The target is a transcriptional regulator from Pseudomonas, or possibly one domain of it.

Target sequence: MQITLKNANELGALVRLARKAQNIRQDDAAGSIGVSENFLGKVERGSESVQWGKLFQVLDGLGLRLIVDLPDEVESLPGAHDA

Starting minibinder sequence: SEVTLRLERKLPPSLGGGIQTVSSTIPPTVPLTAETIAEALKNIFYEMLLLIRAPSGEASEEDRKEVEKEIEENEDEFESLAEGILAAIKLLLG

Predicted starting complex, target first:
Amino acid sequence: MQITLKNANELGALVRLARKAQNIRQDDAAGSIGVSENFLGKVERGSESVQWGKLFQVLDGLGLRLIVDLPDEVESLPGAHDA
Amino acid sequence: SEVTLRLERKLPPSLGGGIQTVSSTIPPTVPLTAETIAEALKNIFYEMLLLIRAPSGEASEEDRKEVEKEIEENEDEFESLAEGILAAIKLLLG
């Protein structure tokens, strides 16, 4: 599974969608992730006050794409799980 | 288990075109945390910035120090991005 991160709004929308699809409260999700609820709220809104905005500006200015490659399976049979 | 962070750069025609890629993998023996994700992010940004500064692949000591300084000046930004990525990973994978 591959996640392409183009900007803070896309990352924020993805986080919000994933949280709501699992029916998790924002404060519970923040606790589970290890961040404050206020930070998670800013993340989900794509707030410019989140310090990562500068990194997305660098990515855009240099024509870079940031991609997160995740394993397809974790607990059943390791398909892409390996060295 | 195994998470890979990857940067892709579309090369201009003057450099032959195509896609330039750098990546860093967090091994399954390493905990998936904001800290380990931030380290992986810094590594791929470091490598990509060097490639941009020294397209021939021979980065000078000065190039390396300038990129290191740029990474250090953005430590908080890398941590914040790592926390956002961690949140997405944990929520998407359950």

All structures and binding outcomes described here are computed rather than measured.

## Variant 1: positions 4 and 7

The pair p.Thr4His and p.Leu7Glu seems to diminish predicted affinity, so the starting design is kept. In the binder's first strand, Thr4 forms a backbone hydrogen bond with target Asp69, and Leu7 rests against target Leu66. The variant cannot be placed reliably on the target. Burying a charge in place of leucine is a likely cost, although the histidine may also contribute.

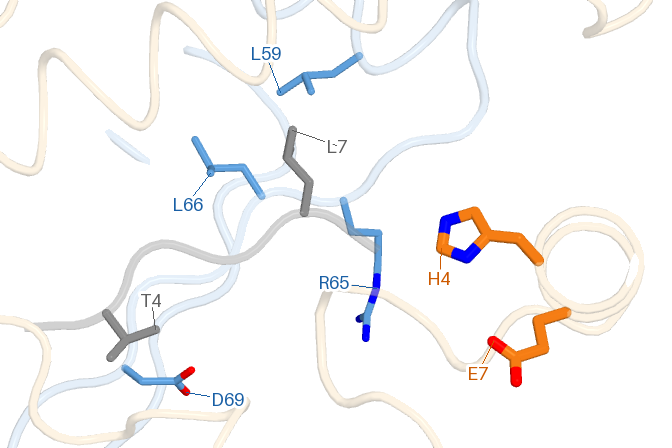
The mutations p.Thr4His and p.Leu7Glu are overlaid on the earlier pose near target Leu59, Leu66 and Asp69, with old side chains gray, new ones orange and target residues blue. In every panel, a dashed line is a polar contact in that particular model; only those that persist from model to model count as bonds in the text.

## Variant 2: positions 76 and 81

When p.Asp76Lys and p.Leu81Phe are introduced into the starting design, predicted binding is essentially unchanged. Residue 76, in the binder's second helix, only grazes target Gln51 with either charge. Phe81 keeps the leucine's contacts with target Trp52, Leu55 and Phe56 and also reaches target Leu5, Leu11 and Leu66. This hydrophobic patch apparently has room for a ring, but more contact need not mean a better design. Neither mutation is kept.

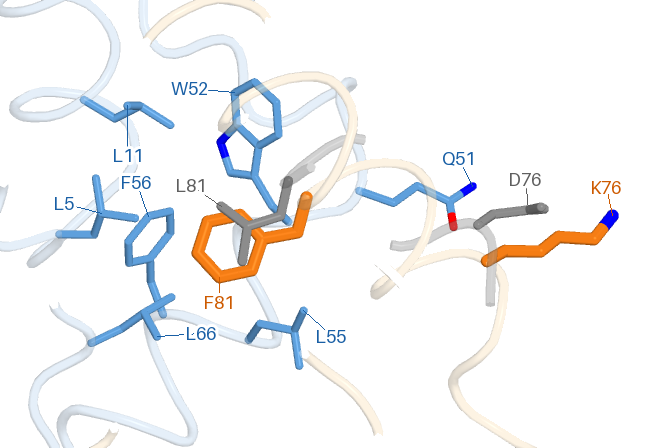
The mutations p.Leu81Phe and p.Asp76Lys are shown with target Leu5, Leu11, Gln51, Trp52, Leu55, Phe56 and Leu66.

## Variant 3: positions 7 and 76

When introduced into this binder, p.Leu7Ile and p.Asp76Leu have no appreciable effect on predicted binding. Isoleucine shifts the contact at position 7 from target Leu66 to Leu64, while Leu76 lies more closely against target Gln51 than aspartate does. The strand seems to tolerate a different shape at position 7 when the side chain stays hydrophobic. The starting design remains the best design so far.

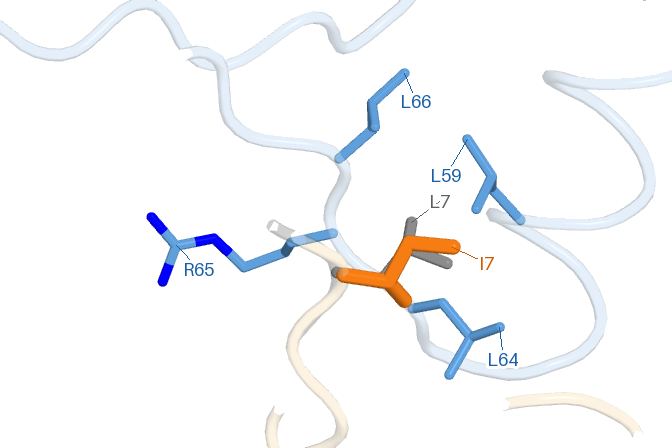
The mutation p.Leu7Ile is shown with target Leu59, Leu64, Arg65 and Leu66.

## Variant 4: positions 8 and 84

Together, p.Glu8Arg and p.Gly84Ala seem to enhance predicted affinity greatly. Arg8 loses the glutamate's salt bridge to target Arg65 but keeps the backbone hydrogen bond to it and the contact with target Ile67. Gly84 only brushes the target, whereas Ala84 fits against target Leu11 and Val43. A methyl group could fill a small gap and steady the helix, since alanine favors helices more than glycine does, but neither mutation is tested alone. Both are carried forward.

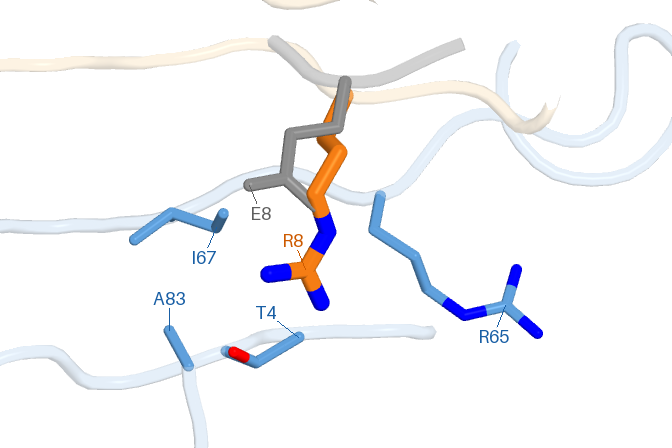
The mutation p.Glu8Arg is shown with target Thr4, Arg65, Ile67 and Ala83.

## Variant 5: positions 5 and 74

When p.Leu5His and p.Asn74Ala are introduced into the best design so far, predicted binding is greatly weakened. Beforehand, binder Leu5 lies against target Val68, and binder Asn74 hydrogen-bonds to target Lys54. No dependable pose emerges afterward. Histidine brings polarity to a hydrophobic contact and alanine cannot make a side-chain hydrogen bond, so either could be responsible. Both are discarded.

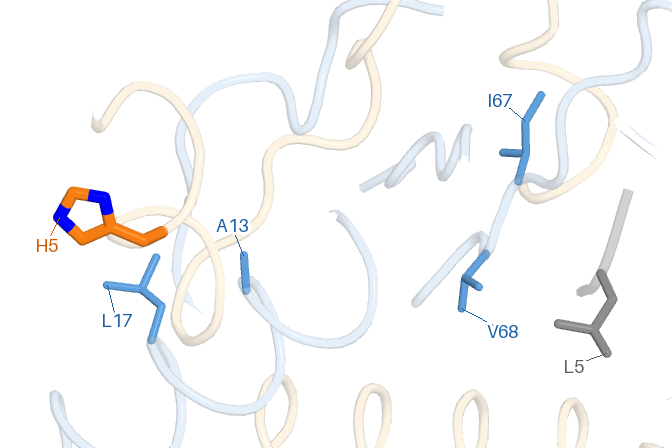
The mutation p.Leu5His is overlaid on the earlier pose near target Ala13, Leu17, Ile67 and Val68.

## Variant 6: positions 77 and 88

In this binder, p.Glu77Asp and p.Ala88Ile severely impair predicted binding and are dropped. Glu77 lies along target Gln51, Lys54 and Leu55, forming a salt bridge with the lysine, while Ala88 lightly touches target Leu11, Leu14 and Val15. The variant's placement is uncertain. The shorter aspartate may fall short of its partners, or isoleucine may be too bulky for the space around position 88.

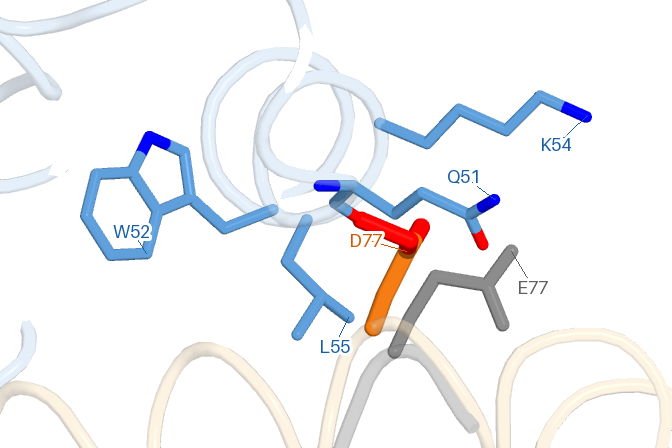
The mutation p.Glu77Asp is shown with target Gln51, Trp52, Lys54 and Leu55.

## Variant 7: positions 5 and 87

The combination of p.Leu5Val and p.Ala87Arg seems to diminish predicted affinity sharply. Binder Leu5 and Ala87 contact target Val68 and Ile33, respectively, and their replacements yield no trustworthy complex. Valine has less reach than leucine, and arginine puts a long, charged side chain beside a hydrophobic surface. Either could spoil the fit, and neither is kept.

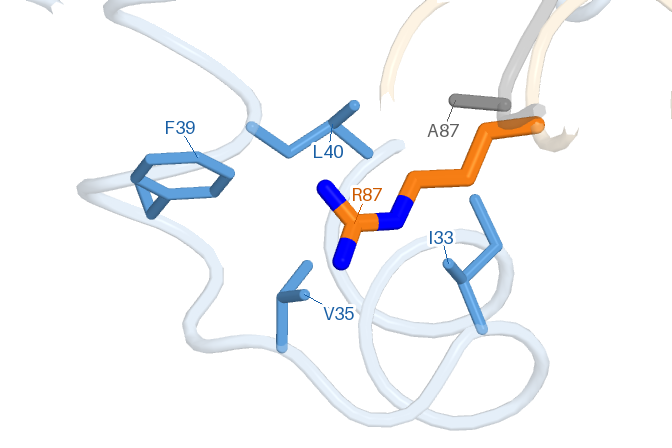
The mutation p.Ala87Arg is shown with target Ile33, Val35, Phe39 and Leu40.

## Variant 8: positions 8 and 76

When p.Arg8Glu and p.Asp76Lys enter the best design so far, predicted binding is weakened. Glu8 restores the salt bridge to target Arg65, and residue 76 still only skims target Gln51. Because p.Asp76Lys belongs to a neutral pair in variant 2, the reversion at position 8 is the likelier cause. The contacts do not explain why arginine would be preferred, a reminder that a salt bridge does not guarantee a gain. Arg8 and Asp76 stay.

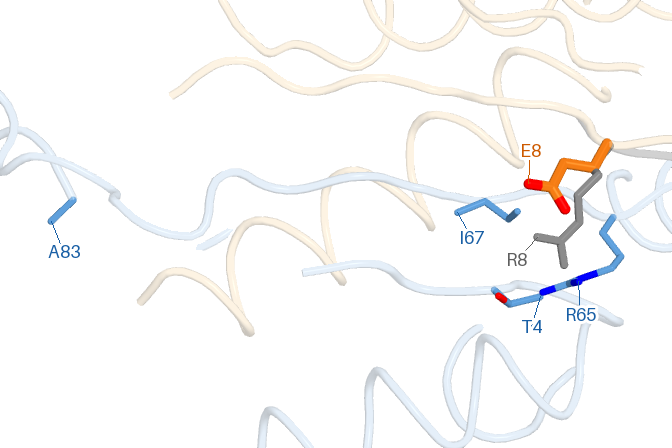
The mutation p.Arg8Glu is shown with target Thr4, Arg65, Ile67 and Ala83.

## Variant 9: positions 8 and 76

When introduced into this binder, p.Arg8Phe and p.Asp76His impair predicted binding. Phe8 preserves the backbone hydrogen bond to target Arg65 and the contact with target Ile67, and now leans on that arginine as well. His76 remains at the fringe, near target Gln51. The result again fits a preference for Arg8, though the contacts offer no clear reason. Both mutations are set aside.

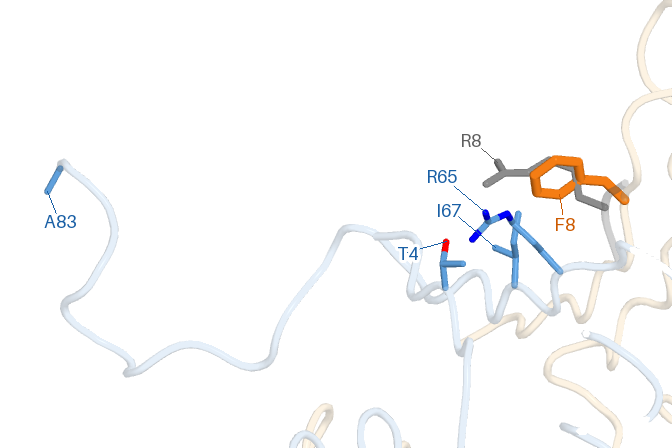
The mutation p.Arg8Phe is shown with target Thr4, Arg65, Ile67 and Ala83.

## Variant 10: positions 6 and 91

The pair p.Arg6Trp and p.Leu91Trp seems to diminish computed affinity greatly and is not retained. Arg6 pairs through its backbone with target Ile67 and forms a salt bridge with target Asp69. Leu91 nestles among target Val15, Ala18, Arg19 and Ile33. With the tryptophans, no convincing pose is found. Trp6 cannot supply the salt bridge, and Trp91 may overfill a site that accommodates leucine.

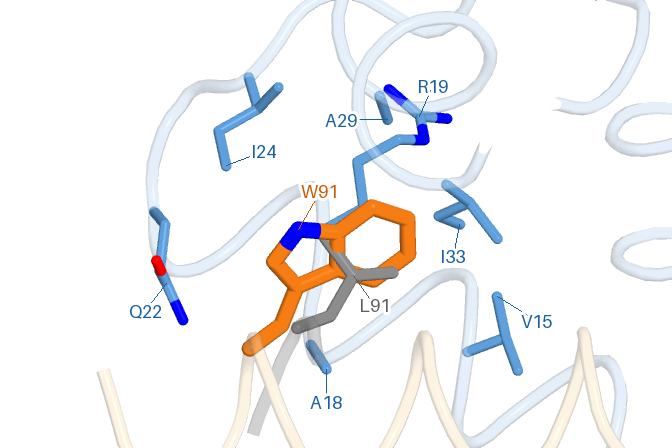
The mutation p.Leu91Trp is shown with target Val15, Ala18, Arg19, Gln22 and Ile33.

## Variant 11: positions 10 and 49

When p.Lys10Asp and p.Leu49Met are introduced into the best design so far, predicted binding is greatly improved. On the strand, Lys10 has no steady target contact, while Asp10 just reaches target Gly63. In the first helix, Met49 settles against target Leu62, which leucine only grazes. Binder Leu7, Phe45 and Ile52 also gain contacts with target Leu59, Val58 and Leu64, respectively. Flexible methionine may let this hydrophobic cluster fit more closely, although the charge reversal could matter too. Both mutations are carried forward.

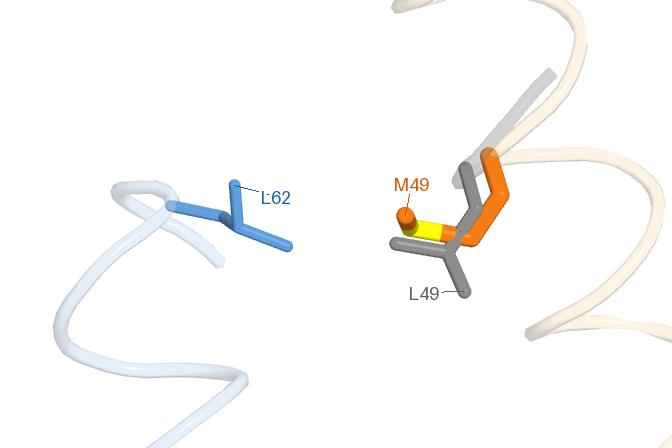
The mutation p.Leu49Met is shown with target Leu62.

## Variant 12: positions 3 and 86

In the updated binder, p.Val3Ile and p.Leu86Val impair predicted binding. Ile3 meets target Leu70 just as valine does, while Val86 loses the leucine's faint contact with target Ile33. Such small differences explain little, though valine's lower preference for helices may play a part. Neither mutation is kept.

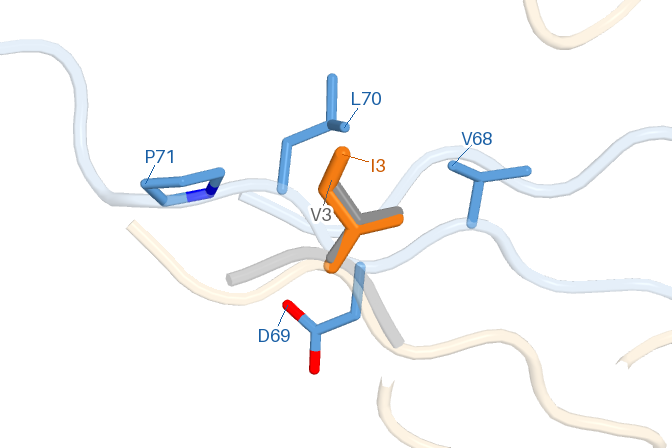
The mutation p.Val3Ile is shown with target Val68, Asp69, Leu70 and Pro71.

## Variant 13: positions 86 and 89

Together, p.Leu86Phe and p.Ile89Lys seem to diminish predicted affinity steeply. Phe86 makes fuller contact with target Ile33, but Lys89 retains only target Leu70, whereas isoleucine also touches target Val68. The hydrogen bond from binder Asn74 to target Lys54 is among the losses elsewhere. A charge on this hydrophobic surface plausibly outweighs any benefit from the ring. The pair is discarded.

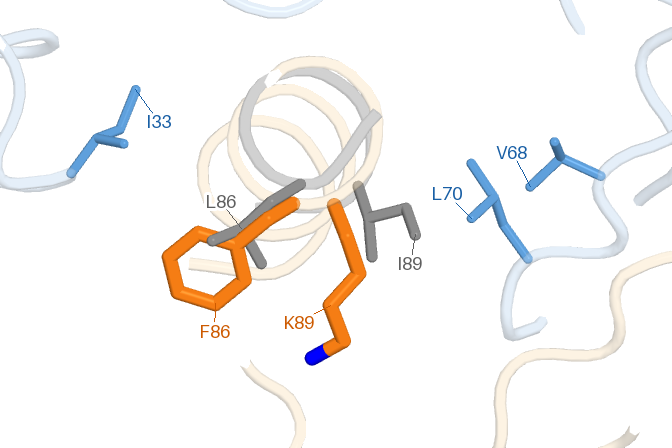
The mutations p.Ile89Lys and p.Leu86Phe are shown with target Ile33, Val68 and Leu70.

## Variant 14: positions 48 and 83

With p.Met48His and p.Glu83His in the best design so far, modelled binding is greatly weakened. His48 still touches target Leu64, although binder Ile52 no longer does. His83 keeps the glutamate's contact with target Phe39 and adds target Val35. The contacts alone hardly account for so large a loss, but polar histidine may be a poor substitute for methionine within a hydrophobic cluster. Neither mutation is adopted.

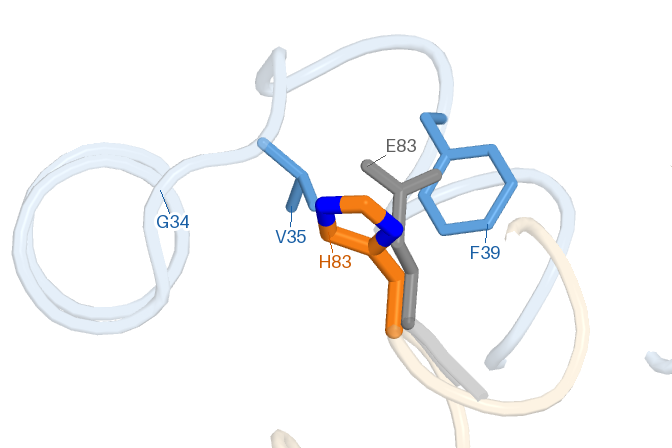
The mutation p.Glu83His is shown with target Gly34, Val35 and Phe39.

## Variant 15: positions 2 and 89

When introduced into this binder, p.Glu2Arg and p.Ile89Ala severely impair predicted binding. Residue 2, in a loop, makes only glancing contacts before and after. Ala89 loses target Val68 and scarcely reaches target Leu70. Taken with variant 13, this suggests that position 89 needs hydrophobic bulk, although each variant carries a second mutation. The best design so far is unchanged.

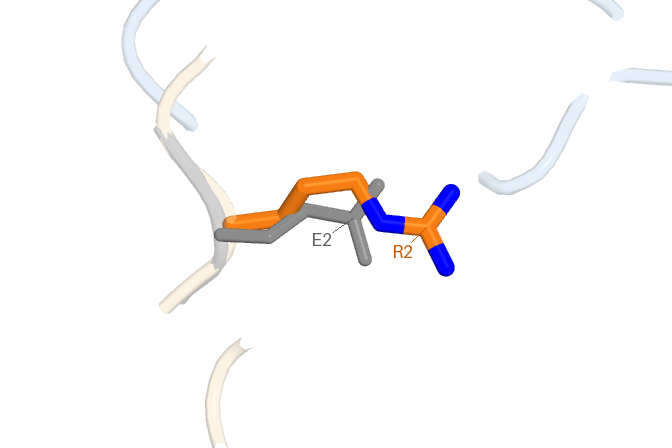
The mutation p.Glu2Arg is shown with no target residue near enough to be drawn.

## Variant 16: positions 83 and 87

The pair p.Glu83Arg and p.Ala87Val seems to enhance predicted affinity. Arg83 lies against target Val35 as well as Phe39, the glutamate's partner. Where Ala87 meets only target Ile33, Val87 also reaches target Val15, Val35 and Phe39. Valine plausibly fills this hydrophobic hollow without the length and charge of the Arg87 in variant 7, while the aliphatic stem of Arg83 may cover its edge. Both mutations are kept, and their contributions cannot be separated.

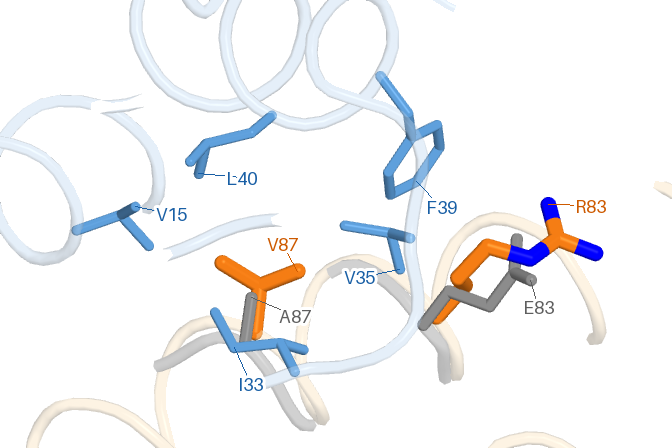
The mutations p.Ala87Val and p.Glu83Arg are shown with target Val15, Ile33, Val35, Phe39 and Leu40.

## The final design

Variant 16 is the best design overall and is predicted to bind far better than the starting design, with a confidently modelled interface. It carries p.Glu8Arg, p.Lys10Asp, p.Leu49Met, p.Glu83Arg, p.Gly84Ala and p.Ala87Val.

Final sequence: SEVTLRLRRDLPPSLGGGIQTVSSTIPPTVPLTAETIAEALKNIFYEMMLLIRAPSGEASEEDRKEVEKEIEENEDEFESLARAILVAIKLLLG

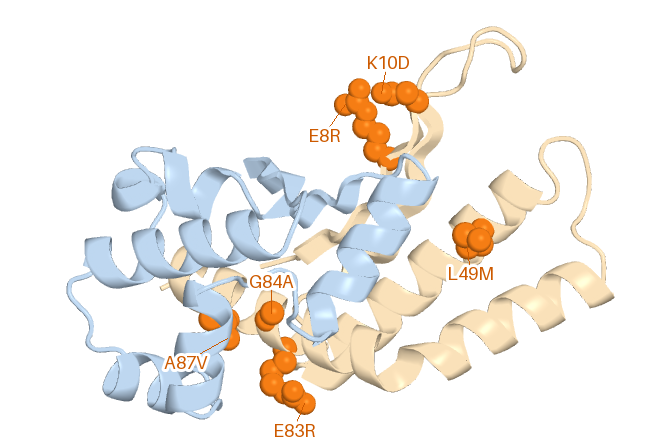
The final complex is shown with the target pale blue, the binder pale orange and the side chains that differ from the start as orange spheres.

The predictions favor a binder whose first strand pairs with the target's strand, through backbone hydrogen bonds from positions 4, 6 and 8 to target Asp69, Ile67 and Arg65. Along this binder strand they favor hydrophobic side chains at 3, 5 and 7 and arginine at 6 and 8, followed by aspartate at 10. In the first helix, nonpolar Phe45, Met48 and Met49 cover target Val58, Leu59, Leu62 and Leu64.

In the second helix, the favored pattern is Asn74 and Glu77 beside target Lys54, sizable hydrophobic residues at 81, 89, 91 and 92, alanine at 84 and 88, and valine at 87 with arginine at 83. Because the mutations come in pairs, these individual preferences remain inferences. On that basis, the predictions argue against polar or charged residues at binder positions 5, 7, 48, 87 and 89, shorter side chains at 5, 77 and 89, and added bulk at 88 and 91.